# Designing a minibinder for the YlxP-like protein of Euzebya

Target, the YlxP-like protein of Euzebya: MLAVLVEIDLHIPAARSLKDKRGVIRRLQSRLRDDLRVSVAEIGHQDLWQRCTLGVAIACGNETVGRGVVQDVERIIARAVEVELLDIHVDVVATEEHGFSGSFDPVGDPS

Starting minibinder: MEEEEKKEEILEYLFFILFELMGIFSYIAEEEEEDDEEEEELQEGAKLVWKLMKFVKRMMKEVKAQ

Every structure here is a computed model, so each effect on binding is a prediction rather than a measurement.

## 1. Candidate E33D + D36Y + W50M + K54F

Should E33D + D36Y + W50M + K54F be made, recognition of the target is predicted to deteriorate. In the binder's second helix, W50 lies across target strand residues including L5, V6, I43 and G55 and hydrogen-bonds to E7. M50 keeps nonpolar contact in a shifted pose but loses that bond, while F54 gives up salt bridges to the target's E7 and D91. Binder positions 33 and 36 also let go of target R26. Any of these losses could contribute, and the starting design stays.

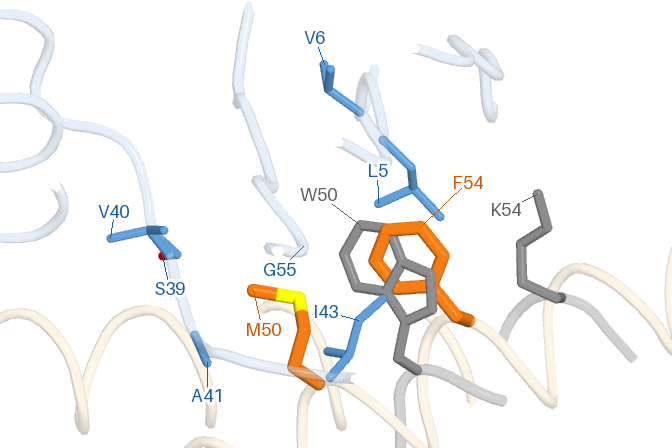
W50M and K54F near target L5, A41, I43 and G55, with old side chains gray, new ones orange and target residues blue. In every panel, a dashed line is a polar contact in that particular model; the text goes by what most predictions agree on, which may be fewer bonds.

## 2. Candidate Y13G

Next comes Y13G, and the predicted call is little change in binding. Y13, in the binder's first helix, rests against target H98. Glycine has no side chain to preserve that contact, which appears dispensable. The replacement is not kept.

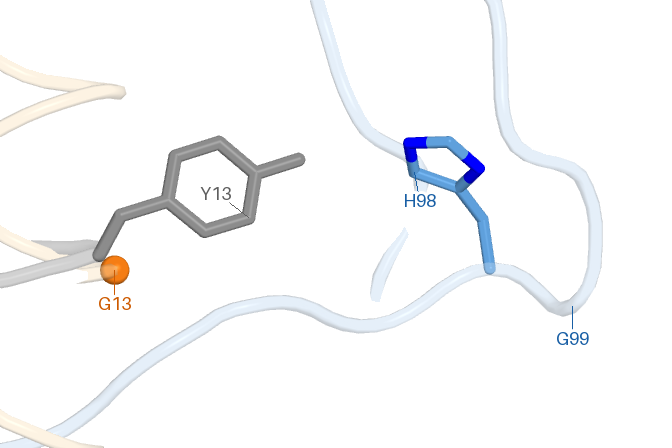
Y13G beside target H98 and G99.

## 3. Candidate E30Q + E44H + K47G + M53V

In models of the complex, E30Q + E44H + K47G + M53V binds less favorably than the best design so far. Binder Q30 stays against target R33 and removes a like-charge pairing with D34, while H44 and V53 roughly preserve the old contacts. The clearest loss is binder K47's packing against target I43. Glycine also tends to destabilize a helix, making K47G a plausible but unproven cause. The set is dropped.

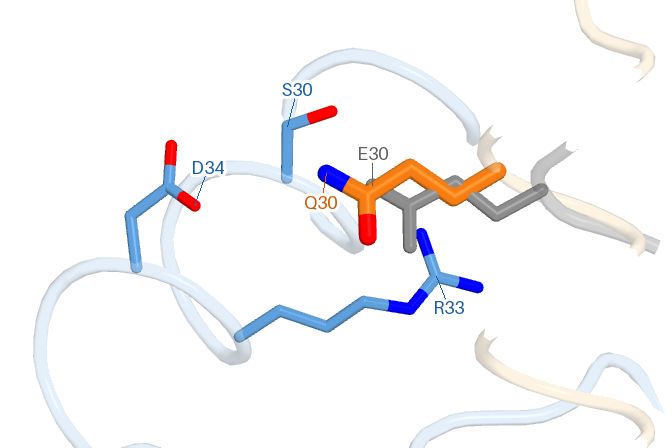
E30Q with target S30, R33 and D34.

## 4. Candidate I17W + Y27F + K47V + K54E

What I17W + Y27F + K47V + K54E produces is weaker predicted binding. Binder positions 17 and 27 have no lasting target contact before or after, and V47 still meets target I43. K54E, however, reverses a charge: the salt bridges to target E7 and D91 vanish, and an acid now sits near E7. Repulsion is a likely contributor, despite a new bridge from binder K61 to target D91. Nothing carries forward.

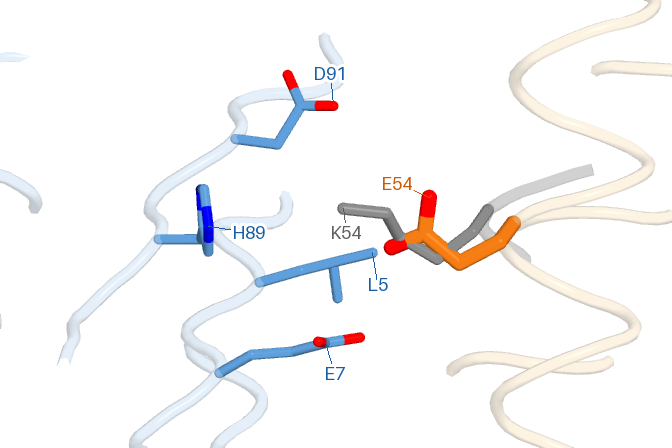
K54E among target L5, E7, H89 and D91.

## 5. Candidate E9K + Y13M + F19W + K54R

With E9K + Y13M + F19W + K54R, recognition is expected to deteriorate sharply. Binder F19 covers a nonpolar patch around target A3, L5 and A57 to A59; the bulkier W19 stays there but loses M1. Binder R54 retains the bridge to target E7 but not to D91, so keeping the charge does not guarantee the same partners. M13 leaves target H98, K9 only grazes the target, and binder D36 loses its bridge to target R26. The large drop cannot be pinned on one replacement, and all are discarded.

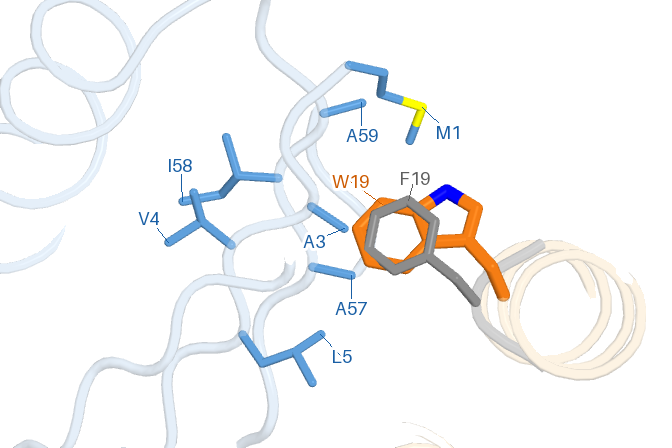
F19W over target A3, L5, A57, I58 and A59.

## 6. Candidate F16Y

For F16Y, the predicted call is essentially no effect on binding. F16, in the binder's first helix, touches target M1, whereas the tyrosine finds no stable partner. That contact seems to matter little, and F16 stays.

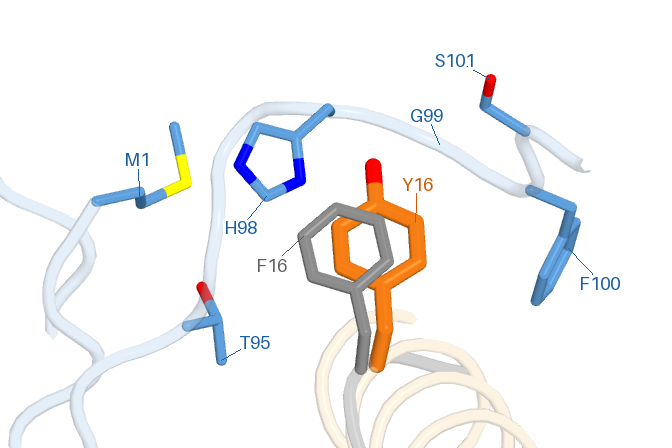
F16Y near target M1, T95 and H98.

## 7. Candidate E44D

The modeled E44D variant binds about as favorably as the best design so far. Both acids, in the binder's second helix, merely brush target Q46, so shortening the side chain gives up little. New contacts from binder E12 to target T95 and E96 bring no evident benefit, and the replacement is set aside.

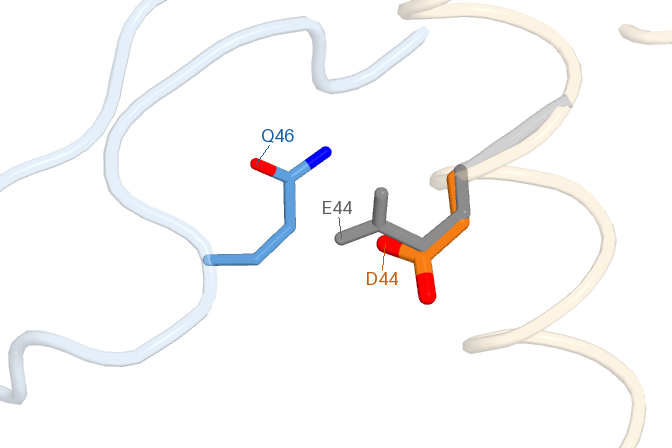
E44D next to target Q46.

## 8. Candidate F16L

F16L leaves predicted binding about where it was. The binder's leucine trades contact with target M1 for T95. Together with F16Y, this suggests a tolerant position that needs no aromatic ring. The starting design remains the best design so far.

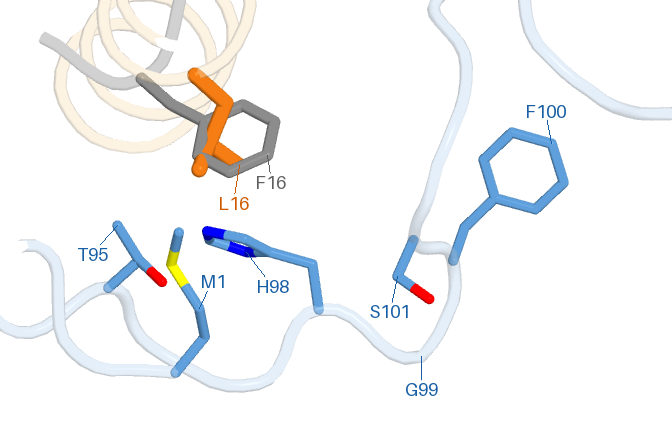
F16L near target M1, T95 and H98.

## 9. Candidate F16L + A46M + K47I + W50L

Should F16L + A46M + K47I + W50L be made, predicted recognition falls steeply. The model cannot place this binder reliably, so its new contacts cannot be read. F16L alone is neutral, which points toward the second helix. There, leucine can supply neither W50's broad ring nor its hydrogen bond to target E7, though enlarging A46 near target A41 or altering K47 beside I43 may also matter. The candidate is dropped.

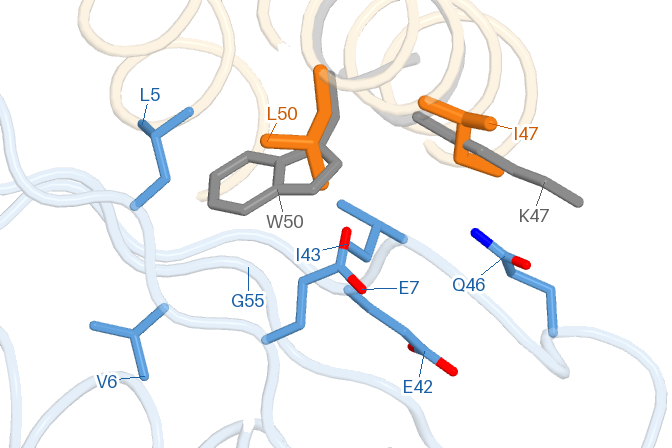
W50L and K47I with target L5, E7, I43 and G55.

## 10. Candidate F25Y

Now consider F25Y. The predicted call is greatly enhanced binding. F25, in the binder's first helix, has no lasting target contact. Y25 settles against target S39, A41, I43, G55 and A57 and hydrogen-bonds to the backbone of A41 and G55. A hydroxyl can both donate and accept hydrogen bonds, so it probably anchors the ring on these strands, where small side chains leave the backbone accessible.

The pose shifts too: binder F15 moves from target A3 and L5 toward M1, L2 and A94. This candidate becomes the best design so far.

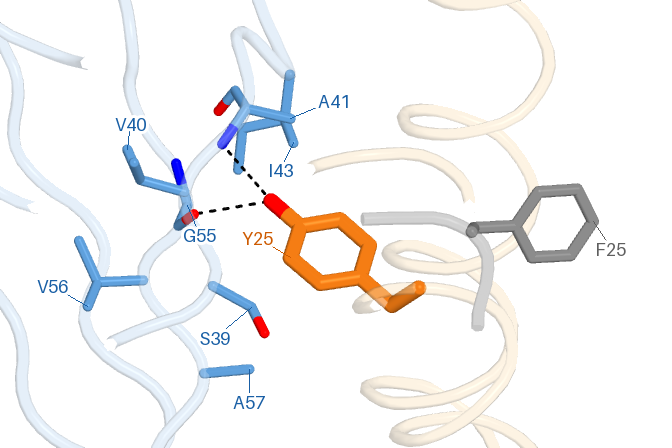
F25Y with target S39, A41, I43, G55 and A57, the old binder laid onto the new pose.

## 11. Candidate M22V

In the computed complex, the M22V variant binds less favorably than the best design so far. M22, in the binder's first helix, reaches target A3, A57, I58 and A59, but the shorter, branched valine only skims A57 and A59. In this design the patch apparently benefits from methionine's reach, and M22 stays.

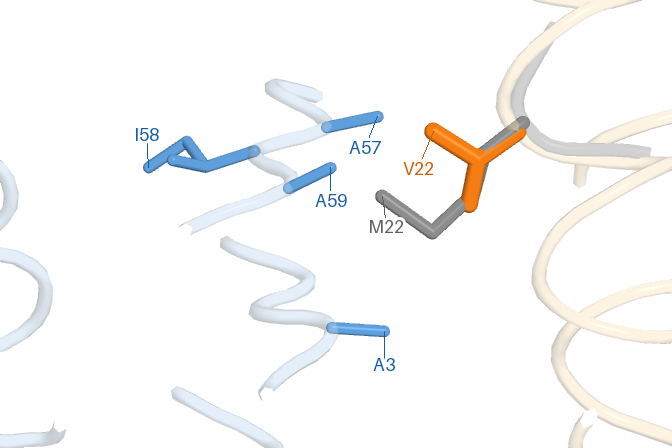
M22V against target A3, A57, I58 and A59.

## 12. Candidate F19L + E33L + E38N + E39H

What F19L + E33L + E38N + E39H produces is tighter predicted binding. Binder L33 keeps a backbone hydrogen bond to target R26 and adds packing against R26, Q29 and R33, whose long side chains offer nonpolar stretches. Binder H39 exchanges a salt bridge with target R26 for contact with R22, and N38, like E38, stays clear of the target.

Binder L19 surrenders most of F19's contacts, while F15 regains target A3 and E30 forms a salt bridge to target R33. Better packing along the target's helix may explain the gain, but no replacement is isolated. All four carry forward in the new best design so far.

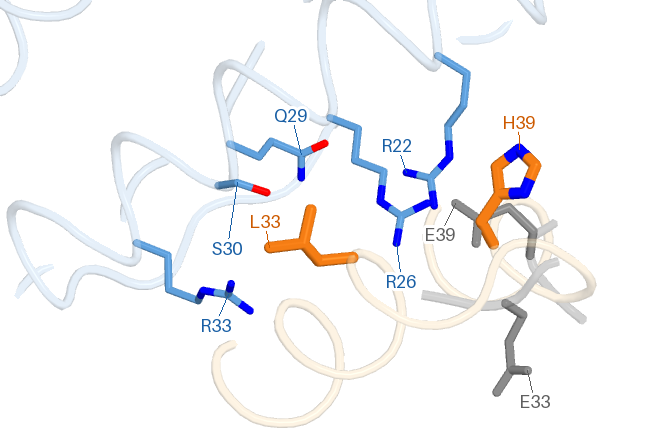
E33L and E39H with target R22, R26, Q29 and R33, the old binder laid onto the new pose.

## 13. Candidate F15L

Should F15L be made, recognition is expected to continue largely unaltered. Binder F15 spans target M1 to A3 and V93 to T95, whereas leucine retains only T95. The contacts do not explain why so much can be lost at so little cost. F15 is retained.

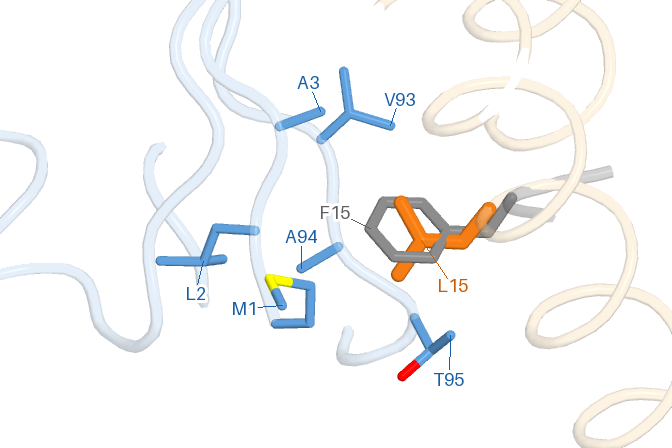
F15L beside target M1 to A3 and V93 to T95.

## 14. Candidate S26G

Turning to S26G, the predicted call is no appreciable change in binding. Glycine removes the hydrogen bond from binder S26 to target S39, and binder K64 loses its packing against target T95. Neither interaction appears essential, and the replacement is not adopted.

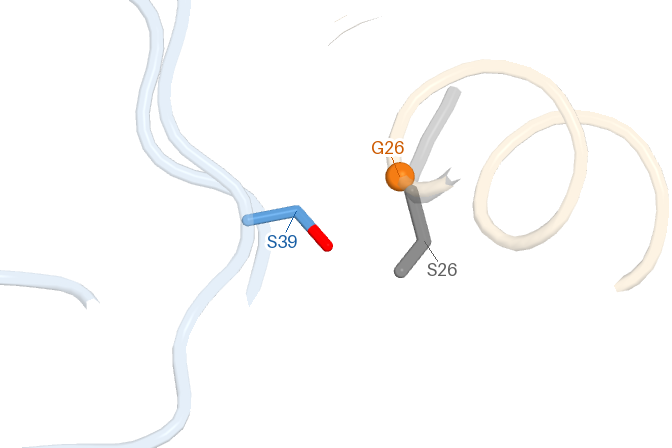
S26G next to target S39.

## 15. Candidate M22V

Modeled on the updated design, the M22V variant binds about as favorably as the best design so far. This time the binder's valine sits against target A57 and I58, though it still loses A3 and A59, and binder M53 gains contact with A57. That compensation may be why the earlier penalty disappears: a replacement's effect depends on its neighbors. M22 stays.

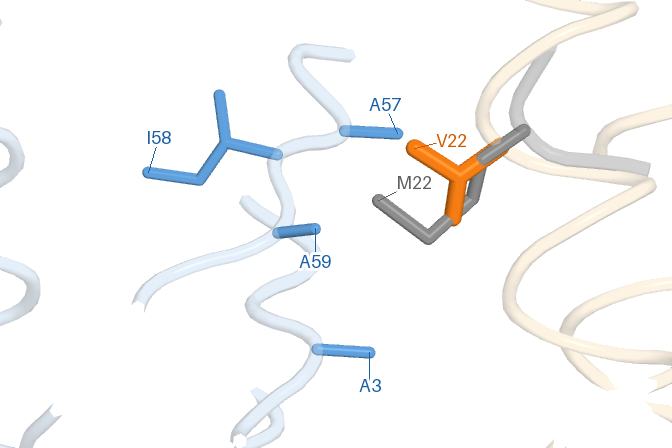
M22V with target A3, A57, I58 and A59.

## 16. Candidate Y25F

What Y25F produces is much weaker predicted binding. Removing just the hydroxyl from binder Y25 eliminates the hydrogen bonds to the backbone of target A41 and G55, and the ring loses its packing as the pose shifts. This reversal supports the hydroxyl's role as an anchor, and Y25 stays.

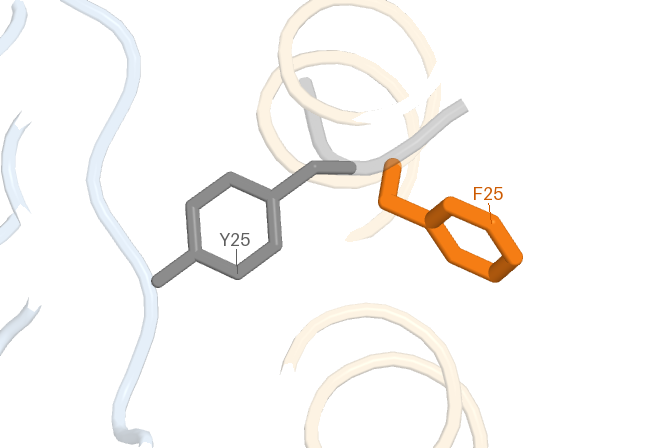
Y25F, with the old binder laid onto the new pose.

## What the predictions favor

The best design overall is candidate 12, carrying F19L + F25Y + E33L + E38N + E39H, with far better predicted binding than the start.

Final minibinder: MEEEEKKEEILEYLFFILLELMGIYSYIAEEELEDDENHEELQEGAKLVWKLMKFVKRMMKEVKAQ

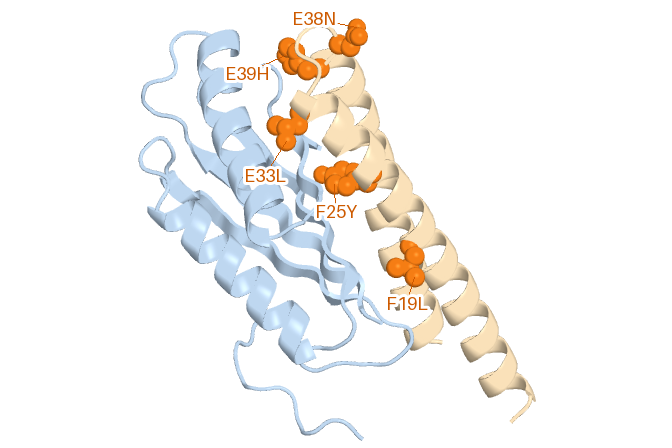
The whole final complex, with the target pale blue, the binder pale orange and side chains that differ from the start as orange spheres.

Above all, the predictions favor tyrosine at binder position 25, its ring on the target's strands and its hydroxyl within reach of the backbone of A41 and G55. They also favor a broad aromatic with a hydrogen-bond donor at binder position 50, and lysine at 54 facing target E7 and D91, although the evidence for both comes from combined replacements. At binder position 22, methionine is the safer choice for the nonpolar patch around target A57.

Along the target's arginine-rich helix, the models favor a mixture of packing from binder L33 and H39 and salt bridges from binder E30, E32, E34 and D36. Binder positions 13, 15, 16, 26 and 44 tolerate the single replacements tried.

The predictions argue most firmly against losing the Y25 hydroxyl. More tentatively, they argue against shrinking binder W50, removing the side chain at 47, or placing an acid opposite the target's E7.